# Reading edits to a minibinder against arsenate reductase ArsC

The target is bacterial arsenate reductase ArsC.

Target sequence: MPTGTQGSEAHHRPTVLFMCTGNSFRSQMAEAILRHLAGDRFEALSAGSHPAGFIHPLAVEALAGMGIPIGEQRSKSWDEFASRPIDAAITLCDHAAGQPCPDFPGAPLRAHWPLPDPGSAPGTDEDRLALAHQVARRLRRKIEGLIALDWSGDRGLLAERLRFLGEI

Starting binder sequence: MTVEEIKREIQRVVDQYEEEPFFRQNKEYFKKAEEFRRETGASDEKKKAAFSEMLRALLFLAKRRGLKLQ

Predicted starting complex, target first:
């Protein structure tokens, strides 16, 4: 028998929204990584509270170093998703976490995965690129953990485990 | 430089290095500056800052690959 008794087998493809202030670096890398690793099982989205309007070329470079394409992603406001059901909404910077964001339909699970912003990091462009690679690797590890969670199981446990990925 | 001058320079850089896989594979993405208009209300200063950062990063990446700038 299908396991649809817990709210439909058709909804096993969760929609995950990654958010940061500019939606130019961290959240773009997170979207690309999730889409690349498990796009058949998850819908990956990203947005910003104050979109910068571009994707930082160093983010694209860090992804290229992992063999991950940016695809047709763009910098955009989280207001674009205000009417879309979201299963998990994850902030990647403290500023975005403190901003009034839409009440996304679907009562998403919420988590905060704070990571440094390579685009505004001090130092040389080599330093910023090195940080971009570091952040991309950290995002990949967290996202691999996210993919491994039981998205059809207990929502309280899922929420706790999703939040815990931000601390590792 | 004006916003339009910076955008043209971005296009020139991306076109000049289109034989390099990174630039070829991401060409259209870097050139879609017109989609920034969909954000509406962005000041010229905000747009200039964004395009300046983009150009600076692209020139850095070209230099890292040993590509000649000109």
């Amino acid at each position: 028998m299908p396991t649809g008794t817990q709210g439909s087998e058709a909804h096993h493809r969760p929609t995950v929204l990654f958010m940061c202030t500019g939606n130019s670096f961290r959240s773009q890398m997170a979207e690309a990584i999730l889409r690349h690793l498990a796009g058949d099982r998850f819908e990956a989205l990203s947005a910003g509270s104050h979109p910068a309007g571009f994707i930082h070329p160093l983010a694209v470079e860090a992804l290229a170093g992992m063999g991950i394409p940016i695809g047709e992603q763009r910098s955009k406001s989280w207001d674009e998703f205000a009417s879309r059901p979201i299963d998990a909404a994850i902030t990647l910077c403290d500023h975005a976490a403190g901003q009034p964001c839409p009440d996304f339909p679907g009562a998403p699970l919420r988590a905060h995965w704070p990571l440094p912003d390579p685009g505004s990091a001090p130092g040389t462009d080599e330093d910023r690129l090195a940080l971009a690679h570091q952040v991309a690797r950290r995002l990949r590890r967290k996202i691999e953990g996210l993919i491994a969670l039981d998205w059809s199981g207990d929502r309280g446990l899922l929420a706790e485990r999703l939040r815990f990925l931000g601390e590792i | 430089m004006t916003v339009e001058e910076i955008k043209r320079e971005i296009q020139r850089v991306v076109d000049q290095y289109e034989e390099e896989p990174f630039f070829r594979q991401n060409k259209e993405y870097f050139k879609k500056a017109e989609e920034f208009r969909r954000e509406t209300g962005a000041s010229d200063e905000k747009k200039k800052a964004a395009f300046s950062e983009m150009l600076r990063a692209l020139l850095f990446l070209a230099k890292r690959r040993g590509l000649k700038l000109q």

All structures and outcomes here are computed predictions, not measurements.

## Mutant 1

Problem: What happens with tryptophan in place of the binder's Leu58 and lysine in place of its Phe60?

Solution: Predicted binding is far weaker, so the start remains the running best. Binder Leu58 originally rests on target Pro57, and Phe60 covers target Leu58, Asp125, Glu126 and Leu129. The mutant cannot be placed reliably, leaving its contacts unknown and the blame undivided.

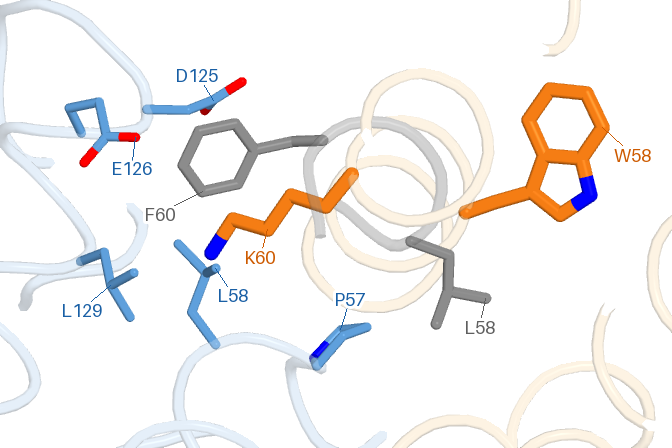
Trp58 and Lys60, overlaid on the earlier pose near target Pro57 and Leu129, with old side chains gray, new ones orange and target residues blue. Here and below, any dashes link polar atoms that lie close in one sampled model; the description keeps to bonds found in a majority of the models.

## Mutant 2

Problem: How does lysine in place of Phe36 fare in the binder's second helix?

Solution: It is expected to help, and becomes the running best. Packing against target Gly53 gives way to a salt bridge with target Glu80, which may outweigh repulsion from target Arg74. Packing also rearranges along this helix.

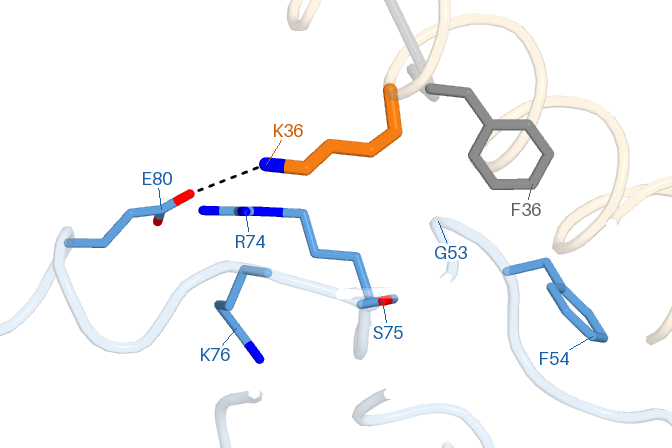
Lysine in place of Phe36, near target Gly53, Arg74 and Glu80.

## Mutant 3

Problem: What about proline in place of Leu58, in the binder's third helix?

Solution: The modelled interface deteriorates sharply. The contact with target Pro57 disappears and the binder shifts. Proline lacks a backbone amide hydrogen, so it probably disturbs the helix too.

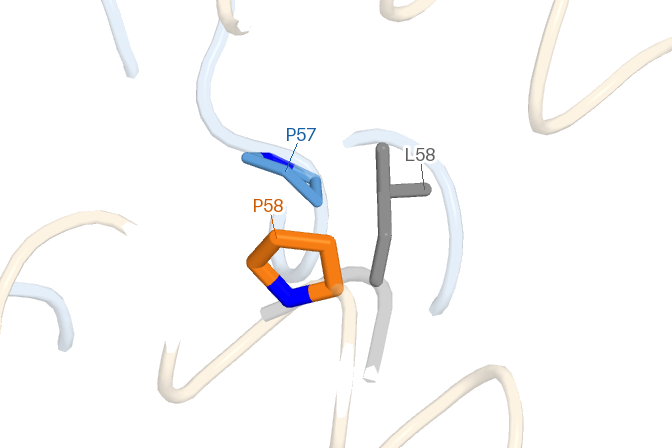
Proline in place of binder Leu58, with target Pro57.

## Mutant 4

Problem: What follows from glycine in place of Ala57 and leucine in place of Arg65?

Solution: This mutant is predicted to bind far worse. Glycine only grazes target Pro57, where alanine sits snugly, and leucine loses arginine's salt bridge to target Glu61. Either loss could be responsible.

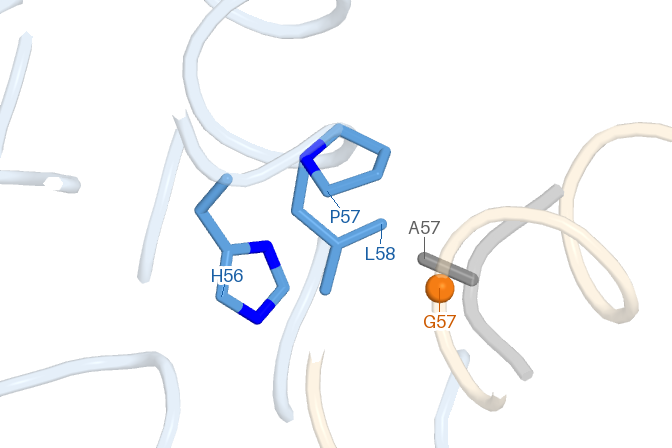
Glycine in place of Ala57, near target His56, Pro57 and Leu58.

## Mutant 5

Problem: Does phenylalanine in place of Leu61 help or hurt?

Solution: It is expected to hurt greatly. Leucine meets target Pro57, Leu58 and Glu61; the ring trades Pro57 for target Leu129, and binder Phe60 loses target Leu58. Both side chains are hydrophobic, so shape seems to matter.

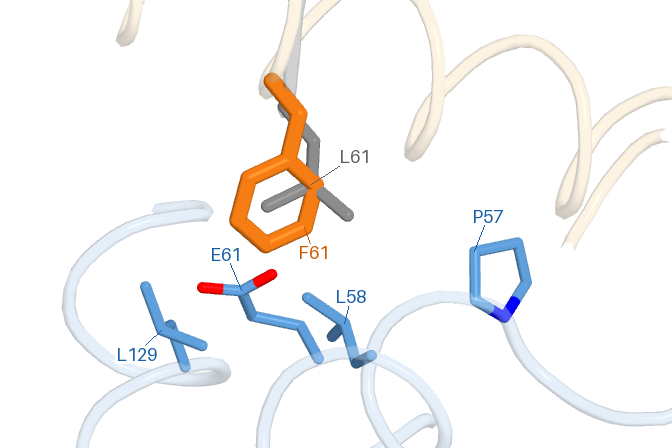
Phenylalanine in place of Leu61, among target Pro57, Leu58, Glu61 and Leu129.

## Mutant 6

Problem: How do arginine in place of Glu53 and leucine in place of Phe60 perform?

Solution: The pair is computed to be strongly unfavorable. Arginine gives up glutamate's packing against target Phe54 and His56, along with the hydrogen bond to that histidine. The smaller Leu60 no longer reaches target Leu58. This mutant cannot separate the two effects.

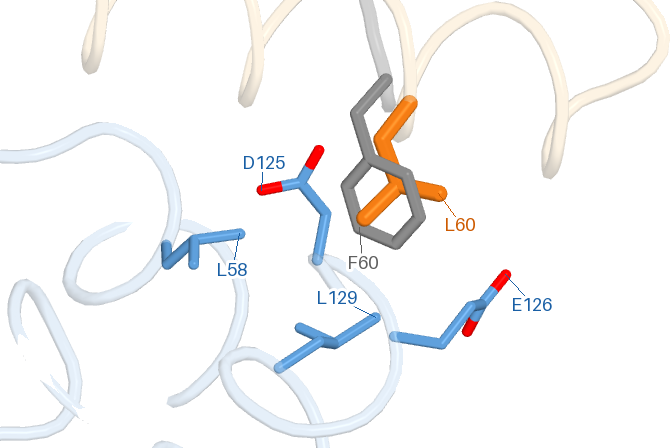
Leucine in place of Phe60, with target Leu58, Asp125, Glu126 and Leu129.

## Mutant 7

Problem: What comes of tyrosine in place of Glu20 and phenylalanine in place of Lys36?

Solution: Predicted binding is stronger, and both edits enter the running best. Phe36 exchanges the bridge to target Glu80 for packing on target Pro51 and Gly53. Loop position 20 has no lasting contact before or after. Since removing Phe36 is favorable in mutant 2, Tyr20 may contribute, but the contacts do not show how.

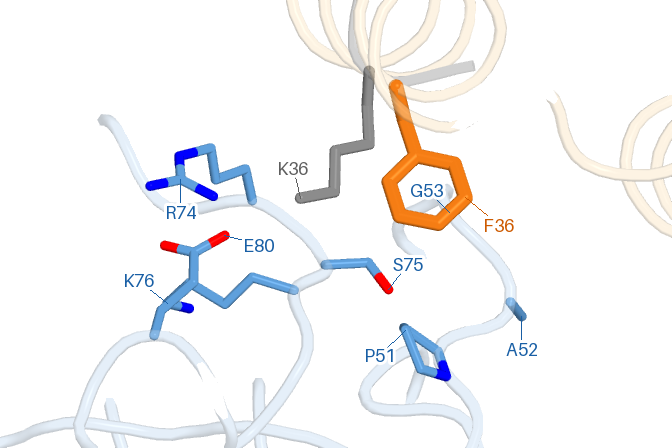
Phenylalanine in place of Lys36, near target Pro51, Gly53 and Glu80.

## Mutant 8

Problem: What do valine in place of Phe36 and asparagine in place of Glu53 do?

Solution: Predicted binding is weaker. Valine keeps target Gly53 but misses Pro51, while asparagine only brushes target Phe54 and His56, without the hydrogen bond. One or both may be too short.

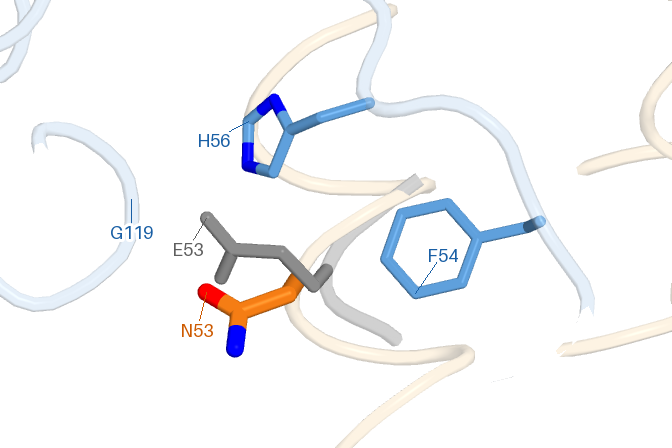
Asparagine in place of Glu53, near target Phe54, His56 and Gly119.

## Mutant 9

Problem: What about tryptophan in place of Phe60 and isoleucine in place of Arg64?

Solution: Predicted binding is about the same, and neither is kept. Tryptophan covers the same residues as phenylalanine. Isoleucine loses target Leu129 and the salt bridge to target Glu126, so either those contacts are dispensable or the larger ring compensates.

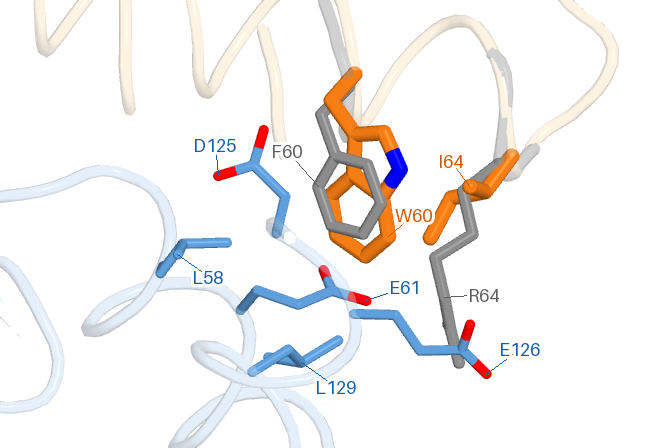
Binder Trp60 and Ile64, with target Leu58, Asp125, Glu126 and Leu129.

## Mutant 10

Problem: How does glutamine in place of Arg56 compare?

Solution: It is computed to be neutral, and Arg56 stays. The salt bridge to target Asp125 becomes a hydrogen bond, a change perhaps balanced by removing a positive charge beside target Arg128.

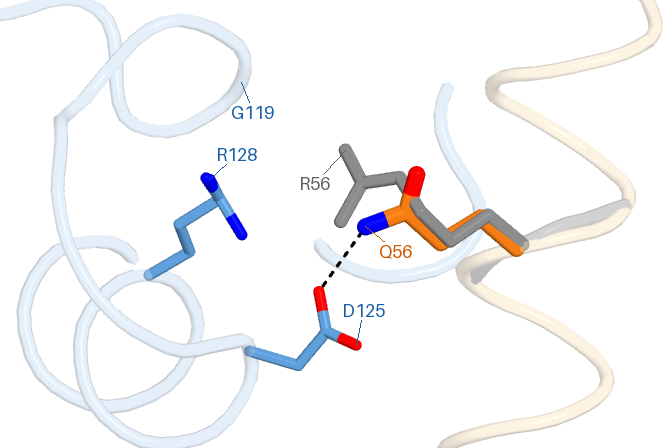
Glutamine in place of Arg56, near target Asp125 and Arg128.

## Mutant 11

Problem: What happens with glycine in place of Glu19 and arginine in place of Lys31?

Solution: The modelled interface holds level, and both are set aside. Neither loop position 19 nor helix position 31 consistently touches the target, before or after.

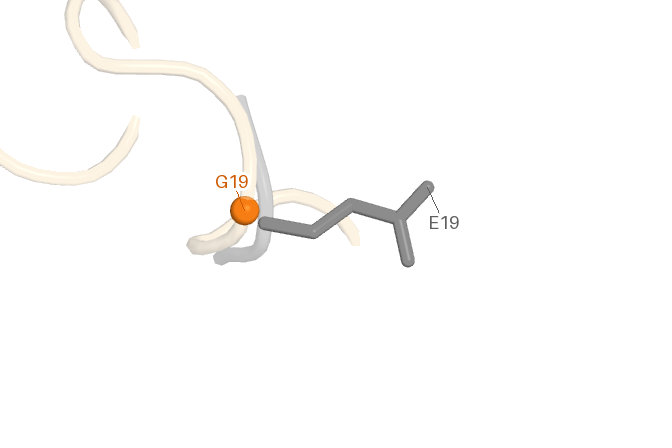
Glycine in place of Glu19, with no target residue near enough to draw.

## Mutant 12

Problem: What does tyrosine in place of Phe36 do?

Solution: Predicted binding hardly moves, so Phe36 stays. Both rings lie against target Pro51 and Gly53, suggesting that the hydroxyl adds little.

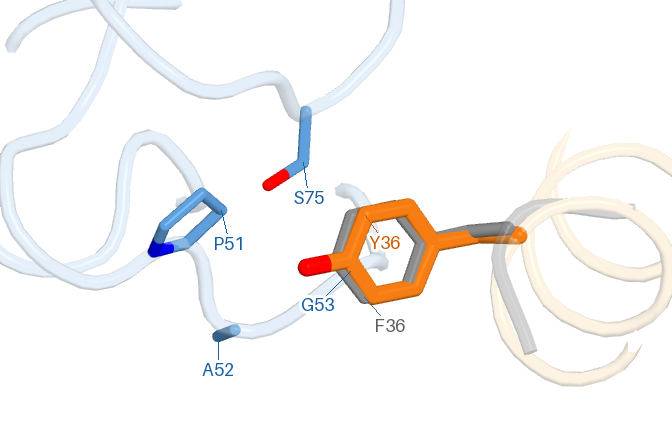
Tyrosine in place of Phe36, beside target Pro51 and Gly53.

## Mutant 13

Problem: How does histidine in place of Phe60 fare?

Solution: It is predicted to bind about as well, and is not adopted. Histidine loses target Leu58 and Leu129 but stays against target Asp125 and Glu126. A new hydrogen bond to that glutamate may offset the lost hydrophobic contact.

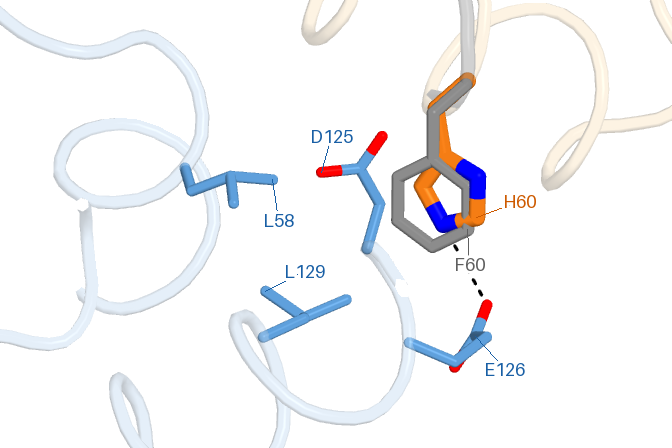
Histidine in place of Phe60, with target Leu58, Asp125, Glu126 and Leu129.

## Mutant 14

Problem: What does asparagine in place of Glu53 do alone?

Solution: It is expected to make little difference, and Glu53 stays. Asparagine retains target Phe54 but loses the packing and hydrogen bond with target His56. This implicates Val36, alone or in combination, in mutant 8's decline.

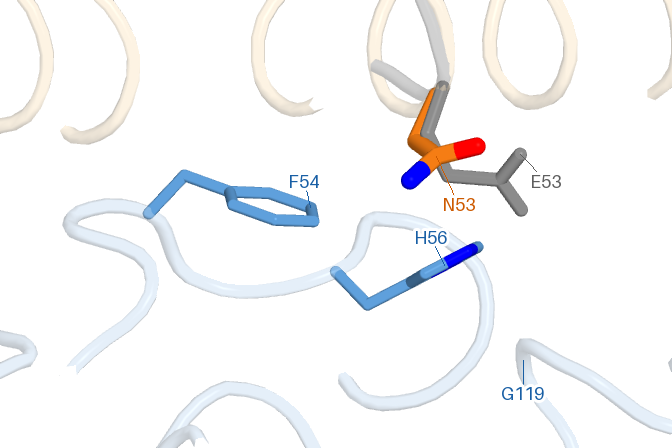
Asparagine in place of Glu53, beside target Phe54 and His56.

## Mutant 15

Problem: What follows from methionine in place of Asn26 and lysine in place of Ala49?

Solution: Predicted binding is essentially unchanged, and neither carries forward. Methionine settles onto target Pro57 and Val60, which asparagine merely skims, while position 49 stays out of steady contact. The contacts do not explain why extra packing brings no gain.

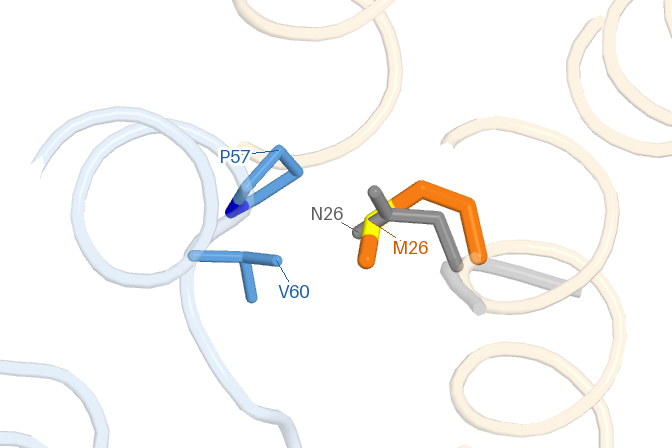
Methionine in place of Asn26, near target Pro57 and Val60.

## Mutant 16

Problem: How do asparagine in place of Tyr29 and arginine in place of Phe60 compare?

Solution: The pair is computed to be neutral, so the running best stands. Asparagine keeps target Ile55 but loses target Val60, Ile70 and the hydrogen bond to Gly71's backbone. Binder Gln25 takes over those contacts, possibly compensating. Arginine trades broad packing for a salt bridge to target Asp125.

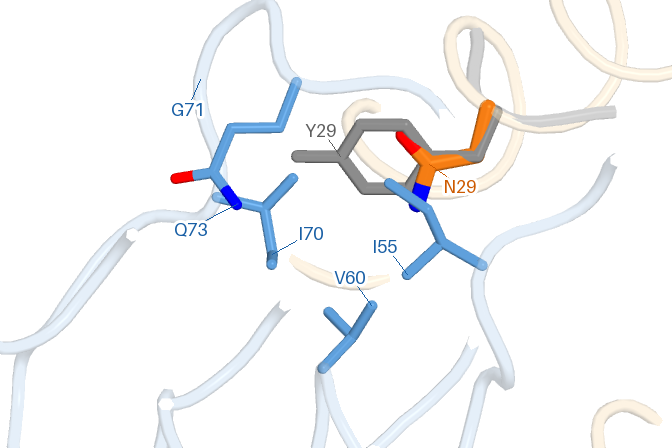
Asparagine in place of Tyr29, near target Ile55, Val60, Ile70 and Gly71.

## Mutant 17

Problem: What comes of leucine in place of Arg37, in the second helix?

Solution: The modelled interface improves, giving a new running best. Arginine has no persistent contact, and leucine only lightly touches target Ala52 and Gly53. The benefit may be indirect: binder Lys46 now meets target Ala52 and hydrogen-bonds to target Pro51's backbone, while binder Ala57 gains target Leu58.

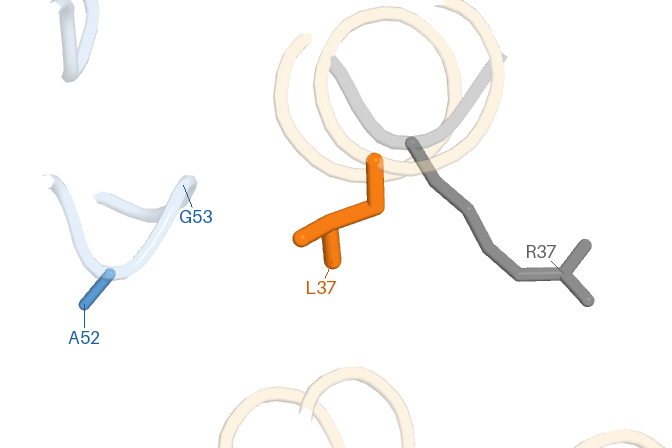
Leucine in place of Arg37, near target Ala52 and Gly53.

## Mutant 18

Problem: What about tyrosine in place of Phe36 and arginine in place of Gln70?

Solution: Predicted binding is similar, and neither is kept. Tyrosine reproduces the packing on target Pro51 and Gly53, while the binder's terminal residue has no lasting contact in either form.

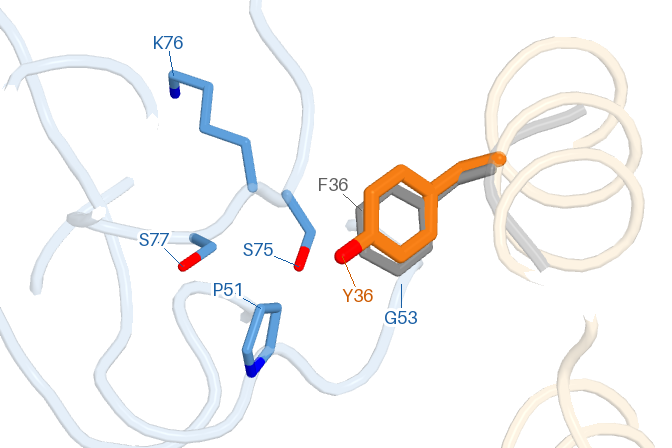
Tyrosine in place of Phe36, near target Pro51, Gly53 and Ser75.

## What this target wants

Mutant 17 is the overall best and is predicted to bind far better than the start, with a confidently modelled interface. Its net edits are tyrosine in place of Glu20 and leucine in place of Arg37.

Final binder sequence: MTVEEIKREIQRVVDQYEEYPFFRQNKEYFKKAEEFLRETGASDEKKKAAFSEMLRALLFLAKRRGLKLQ

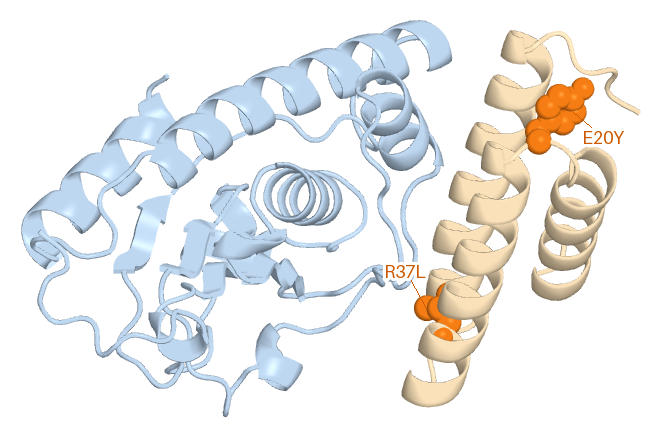
The final complex, with the target pale blue, the binder pale orange and side chains that differ from the start as orange spheres.

The predictions favor aliphatic packing around target Pro57 and Leu58, supplied by binder Ala57, Leu58 and Leu61, with Arg65 pairing with target Glu61 alongside. Near target Pro51 to Gly53, they favor leucine at binder position 37 and accept phenylalanine or tyrosine at 36, where lysine also works in the starting background. Tyr20 belongs to the best design, though its role is unexplained.

Around target Asp125 and Glu126, the predictions allow more freedom. Binder position 56 accepts glutamine, and 60 accepts histidine or, in paired edits, tryptophan or arginine.

The clearest things to avoid in the binder are proline at 58 and phenylalanine at 61, followed by valine at 36. The predictions also disfavor Trp58 with Lys60, Gly57 with Leu65, and Arg53 with Leu60, each tested only as a pair.